Side-chain choices in an antibody against a RelE/ParE family toxin

The target is a bacterial RelE/ParE family toxin from a type II toxin-antitoxin system: MSFEVDTIPNFEREAKRLKKKYSSLKNELTLLIEELENNPLQGTPLKNSFYKIRLSIKSKGKGKRGGARVITLVKVVAQKVYLVSIYDKSEQSDIDEAELGRIILELT

The starting binder is an antibody Fv: VH: QVQLVQSGAEVKKPGASVKVSCKASGYTFTRYNINWVRQAPGQGLEWMGEILVGSGDAYYDEKFQGRVTMTRDTSISTAYMELSRLRSDDTAVYYCARSDRFSLNGMDYWGQGTTVTVSS VL: DIQMTQSPSFLSASVGDRVTITCRASQSVYGFLAWYQQKPEKAPKRLIYKASTLQSGVPSRFSGSGSGTEFTLTISSLQPEDFATYYCQQNNGVSPTFGQGTKLEIK

The site spans a helical face rich in basic residues, including R13, K16, K19, K20 and K26, and a strand carrying E4, D6 and T7. Target residues have no prefix, while H: and L: mark the antibody's heavy and light chains, each numbered sequentially. All structures and binding effects here are computed, not measured. Each step is made from the current lead and compared with it, beginning with the starting design.

Step 1. Claim: F to L at position L:32 makes a better binder than the current lead. Agree or disagree?

Prediction: Disagree; it binds worse. L:F32 rests against K26, N27 and T30. The variant cannot be placed reliably on the target, so what the smaller leucine does in this setting is unclear.

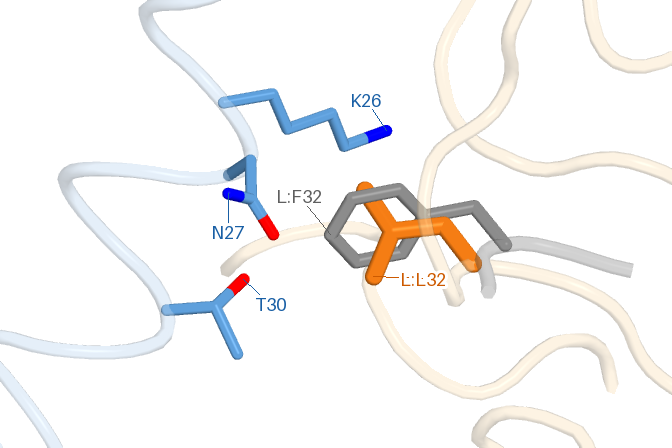
F to L at position L:32, with the old side chain gray, the new one orange, and target residues K26, N27 and T30 blue. Here and below, any dashes link polar atoms that lie close in one sampled model; the text counts only contacts that most of the models share.

Step 2. A basic question: what does R to K at position H:101 do to affinity?

Prediction: It reduces it. H:R101 forms salt bridges with D6 and E12 and a hydrogen bond to the T7 backbone. Lysine keeps the charge, but without a trustworthy model of the complex, the drop goes unexplained.

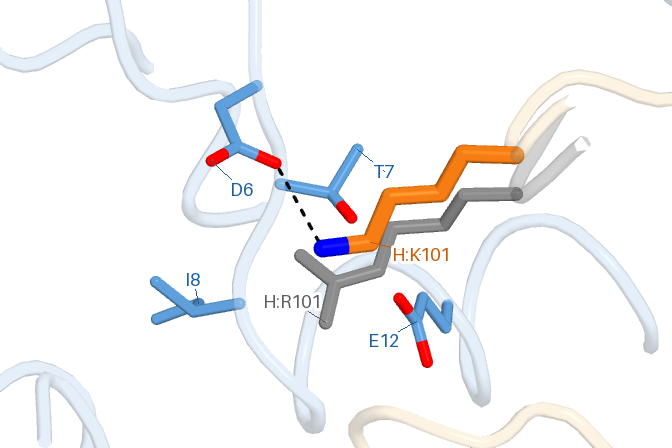
R to K at position H:101, beside D6, T7 and E12.

Step 3. With Y to L at position L:30, is binding tightened or loosened?

Prediction: Loosened, by the look of it. L:Y30 lies against S24 and N27. Leucine's placement is uncertain, though a flat ring with a hydroxyl may suit this polar patch better.

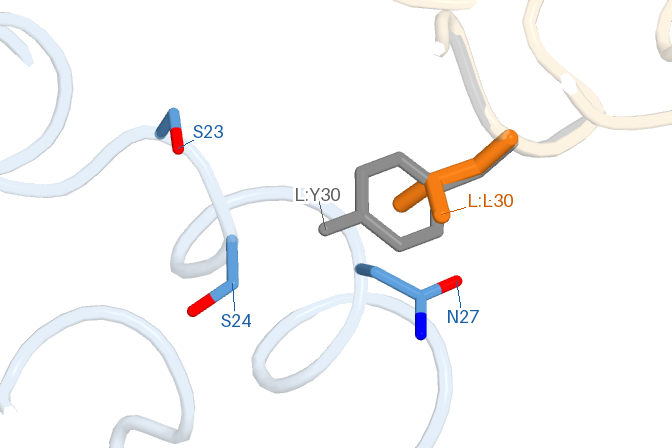
Y to L at position L:30, overlaid on the earlier pose near S24 and N27.

Step 4. Claim: N to W at position L:92 improves binding. Agree or disagree?

Prediction: Disagree; binding weakens. L:N92 only grazes S23 and K26. No dependable arrangement emerges for tryptophan, which may be too bulky for this spot.

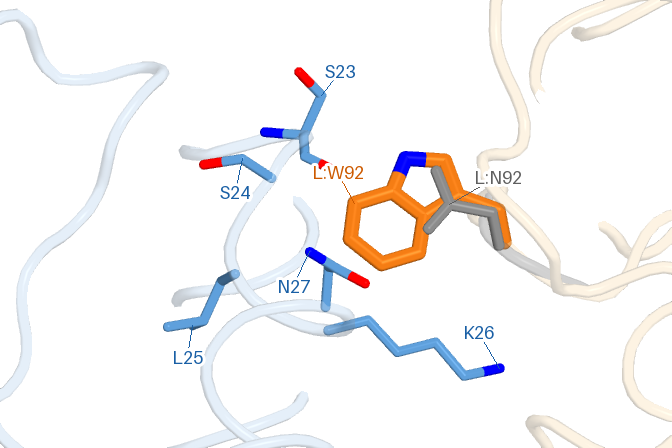
N to W at position L:92, overlaid on the earlier pose near S23 and K26.

Step 5. What do L to H at position H:52 and S to E at position H:55 together do to affinity?

Prediction: They reduce it. H:L52 leans on E12, and H:S55 on P9. The new contacts are uncertain, and the blame cannot be divided between the mutations.

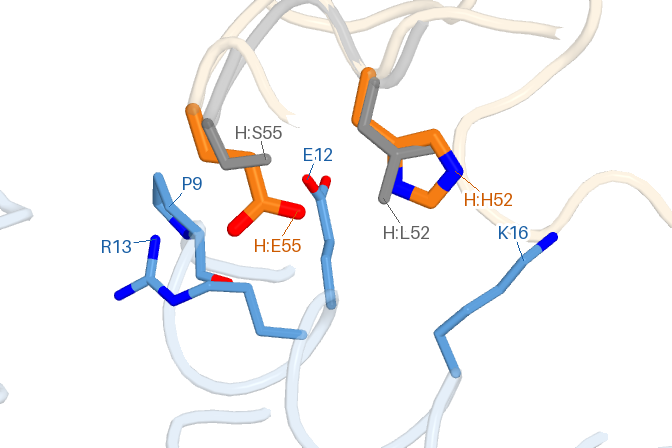
L to H at position H:52 and S to E at position H:55, overlaid on the earlier pose near P9 and E12.

Step 6. Does F to V at position H:102 tighten or loosen binding?

Prediction: It appears to loosen it. H:F102 nestles against D6, T7, I33 and L83. The variant has no convincing bound structure; perhaps valine, short and branched near the backbone, cannot reach the hydrophobic surface.

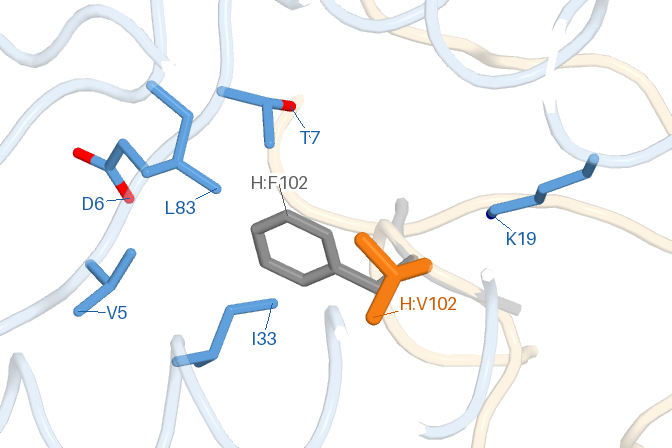
F to V at position H:102, with D6, T7, I33 and L83.

Step 7. Claim: R to N at position H:31 beats the current lead. Agree or disagree?

Prediction: Disagree; it binds less well. H:R31 pairs with D6 but also sits near the like charge of K80. Asparagine's contacts are unresolved, yet the result suggests that the salt bridge outweighs the repulsion.

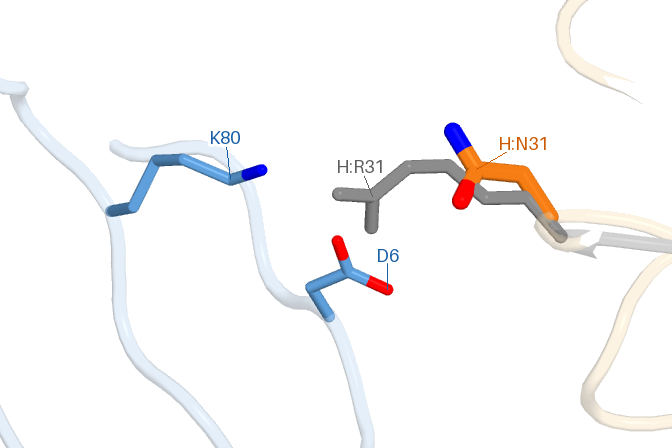
R to N at position H:31, beside D6 and K80.

Step 8. What happens to affinity with Y to H at position H:59?

Prediction: It falls. H:Y59 lies along K16. A smaller, more polar ring may cover the lysine's hydrocarbon stem less well, although the variant's structure is too uncertain to show this.

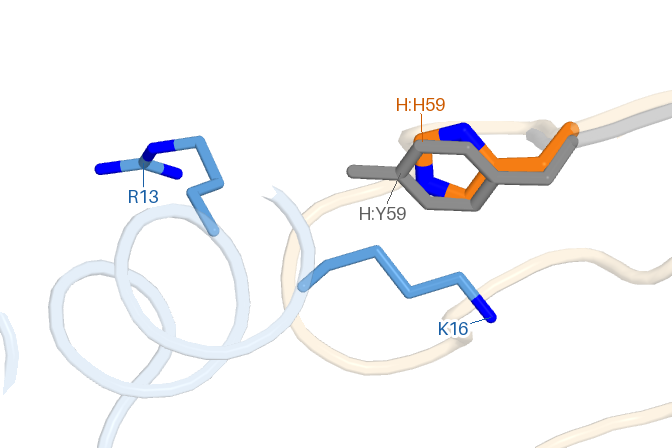
Y to H at position H:59, overlaid on the earlier pose near R13 and K16.

Step 9. With D to T at position H:57 and N to R at position L:92, is binding tighter or looser?

Prediction: Looser, it seems, so the starting design remains the current lead. H:D57 touches R13, and L:N92 sits near K26. The variant cannot be positioned with confidence. Both mutations make the binder more positive opposite a basic surface, and either could be responsible.

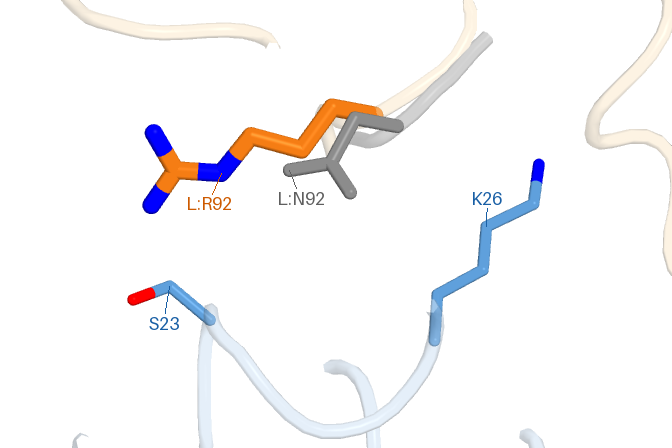
N to R at position L:92, overlaid on the earlier pose near S23 and K26.

Step 10. Claim: F to L at position H:102 gives a better binder. Agree or disagree?

Prediction: Agree; it binds far better and becomes the current lead. Leucine keeps the contact with T7 and trades D6, I33 and L83 for F11. Elsewhere, L:N92 gains backbone and side-chain hydrogen bonds to K19, while H:S55 eases away from P9. Longer than valine and less bulky than phenylalanine, leucine may let the whole interface settle differently.

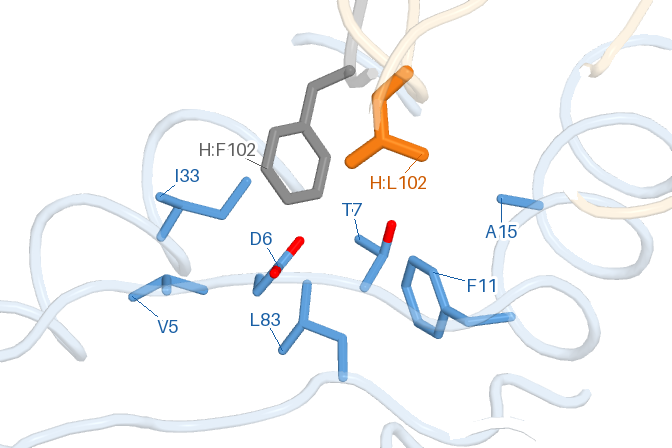
F to L at position H:102, with T7, F11, I33 and L83.

Step 11. What does V to E at position L:94 do to affinity?

Prediction: It lowers it. Glutamate rests against K20 as valine does, but forms no salt bridge, and the L:N92 side chain loses its hydrogen bond to K19. The new charge may give up contact with water for little return.

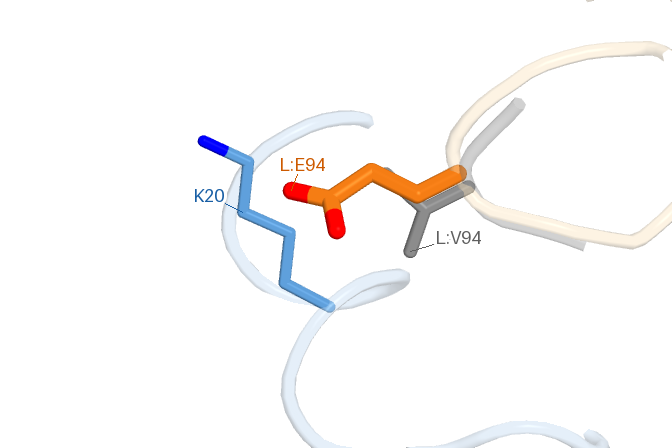
V to E at position L:94, beside K20.

Step 12. With S to G at position H:55 and R to K at position H:101, is binding tightened or loosened?

Prediction: Tightened, by the look of it, and both mutations join the current lead. Like arginine, H:K101 pairs with D6, bonds to the T7 backbone and touches E12. H:S55 skims P9 and R13, whereas glycine skims only P9, and L:Y30 gains contact with S23. These small changes do not explain the gain. The lysine alone fares worse in step 2, so the difference could come from the glycine, from H:L102, or from the combination.

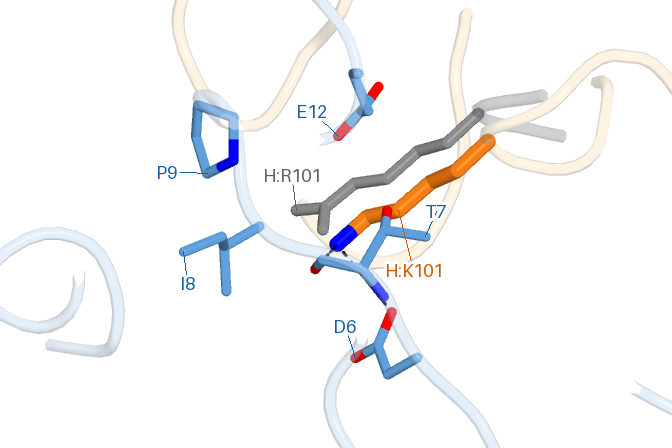
R to K at position H:101, with D6, T7 and E12.

Step 13. Claim: D to L at position H:57 improves on the current lead. Agree or disagree?

Prediction: Disagree; it binds far worse. In the current lead, H:D57 both touches R13 and forms a salt bridge with it. No reliable complex emerges with leucine, which cannot pair with that charge and may be too greasy for the site.

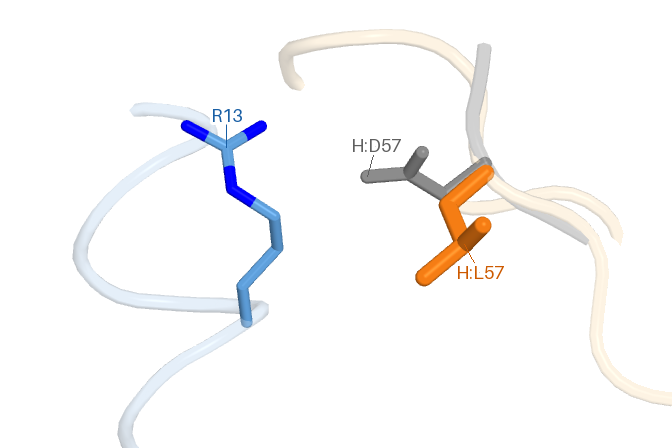
D to L at position H:57, overlaid on the earlier pose near R13.

Step 14. What do Y to Q at position H:59 and V to E at position L:94 do to affinity?

Prediction: They reduce it sharply. The original residues sit against K16 and K20 respectively, and their replacements cannot be located with any certainty. Steps 8 and 11 suggest that both positions could contribute.

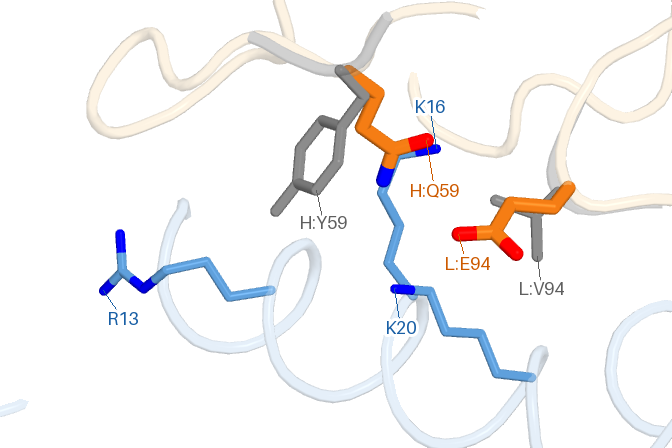
Y to Q at position H:59 and V to E at position L:94, overlaid on the earlier pose near K16 and K20.

Step 15. On the current lead, does F to L at position L:32 tighten or loosen binding?

Prediction: It appears to tighten it, and this variant becomes the current lead. Leucine keeps the contact with K26 and gives up N27. The L:G93 backbone gains a hydrogen bond to K26, although H:D57 loses its hold on R13. The smaller side chain may let K26 approach the neighbouring loop. Since the same mutation fares worse in step 1, its benefit seems to depend on the heavy-chain changes made since.

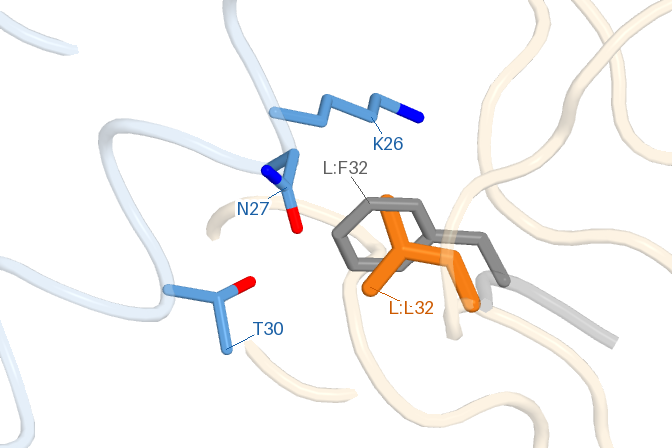
F to L at position L:32, with K26, N27 and T30.

Step 16. Claim: V to P at position H:53 with N to D at position L:92 makes a better binder. Agree or disagree?

Prediction: Disagree; it is about equal, and the current lead stays. Neither residue at H:53 makes lasting contact with the target. L:D92 keeps the backbone bond to K19 and forms a salt bridge with it, replacing asparagine's hydrogen bonds to K19 and the S23 backbone. H:D57 pairs with R13 again, while H:L52 leaves K16. The gains and losses may cancel.

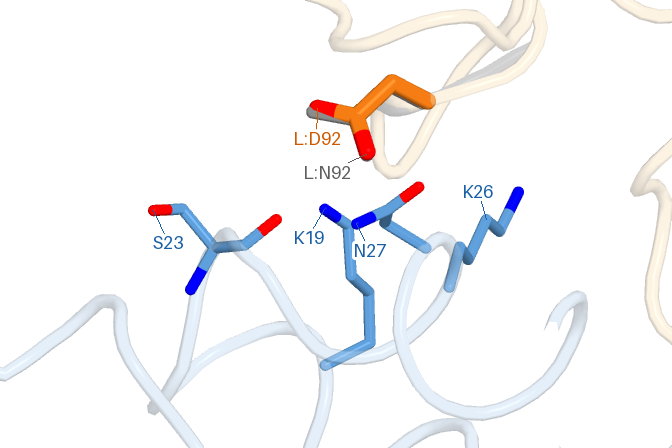
N to D at position L:92, with K19, S23 and K26.

Step 17. How does affinity respond to D to Q at position H:57 and V to Y at position L:94?

Prediction: It drops, and neither mutation is kept. Tyrosine retains K20 and adds packing and a backbone hydrogen bond with K16, while glutamine loses aspartate's faint contact with R13. Meanwhile H:L52 comes off K16, and H:R31 no longer presses against D6. Local gains may carry costs elsewhere, though the mutations cannot be judged separately.

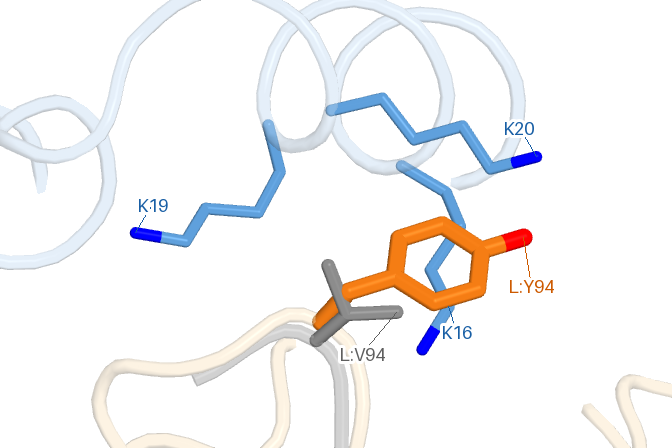
V to Y at position L:94, with K16, K19 and K20.

The best design comes from step 15 and is predicted to bind far better than the start. It carries H:G55, H:K101, H:L102 and L:L32: VH: QVQLVQSGAEVKKPGASVKVSCKASGYTFTRYNINWVRQAPGQGLEWMGEILVGGGDAYYDEKFQGRVTMTRDTSISTAYMELSRLRSDDTAVYYCARSDKLSLNGMDYWGQGTTVTVSS VL: DIQMTQSPSFLSASVGDRVTITCRASQSVYGLLAWYQQKPEKAPKRLIYKASTLQSGVPSRFSGSGSGTEFTLTISSLQPEDFATYYCQQNNGVSPTFGQGTKLEIK

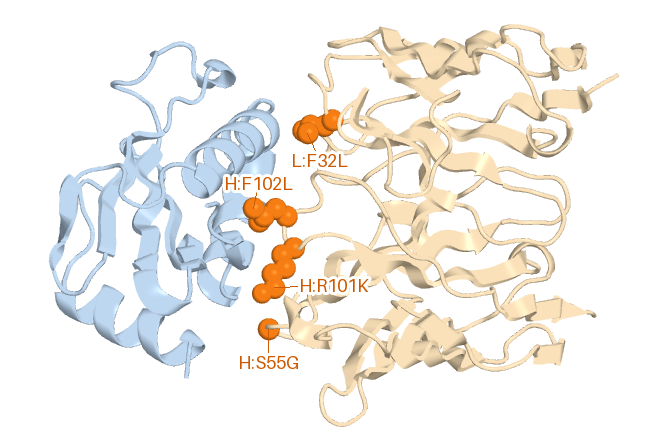
The whole final complex, with the target pale blue, the binder pale orange, and side chains that differ from the start as orange spheres.

So what does this target want from a binder? The predictions favor leucine at H:102, against T7 and F11, the clearest gain from a single mutation. Around it they favor positive side chains facing acidic ones: H:R31 with E4 and D6, and H:K101 with D6 and E12. The final model also pairs H:E50 with K16 and L:K50 with E34, though neither pairing is tested.

On the basic face, the predictions favor packing and hydrogen bonds. H:L52 and H:Y59 lie against K16, L:V94 against K20, and L:Y30 against S24 and N27. A small polar residue at L:92, asparagine or perhaps aspartate, holds K19. K26 is flanked by H:L104 and L:L32 and bonds to the backbones of H:S103, L:N91 and L:G93.

The predictions disfavor valine at H:102, asparagine at H:31, leucine at H:57, tryptophan at L:92, glutamate at L:94, and the replacements tried for the tyrosines at H:59 and L:30. They favor H:K101 and L:L32 only in the company of other mutations, so each side chain is best judged within the design that will carry it.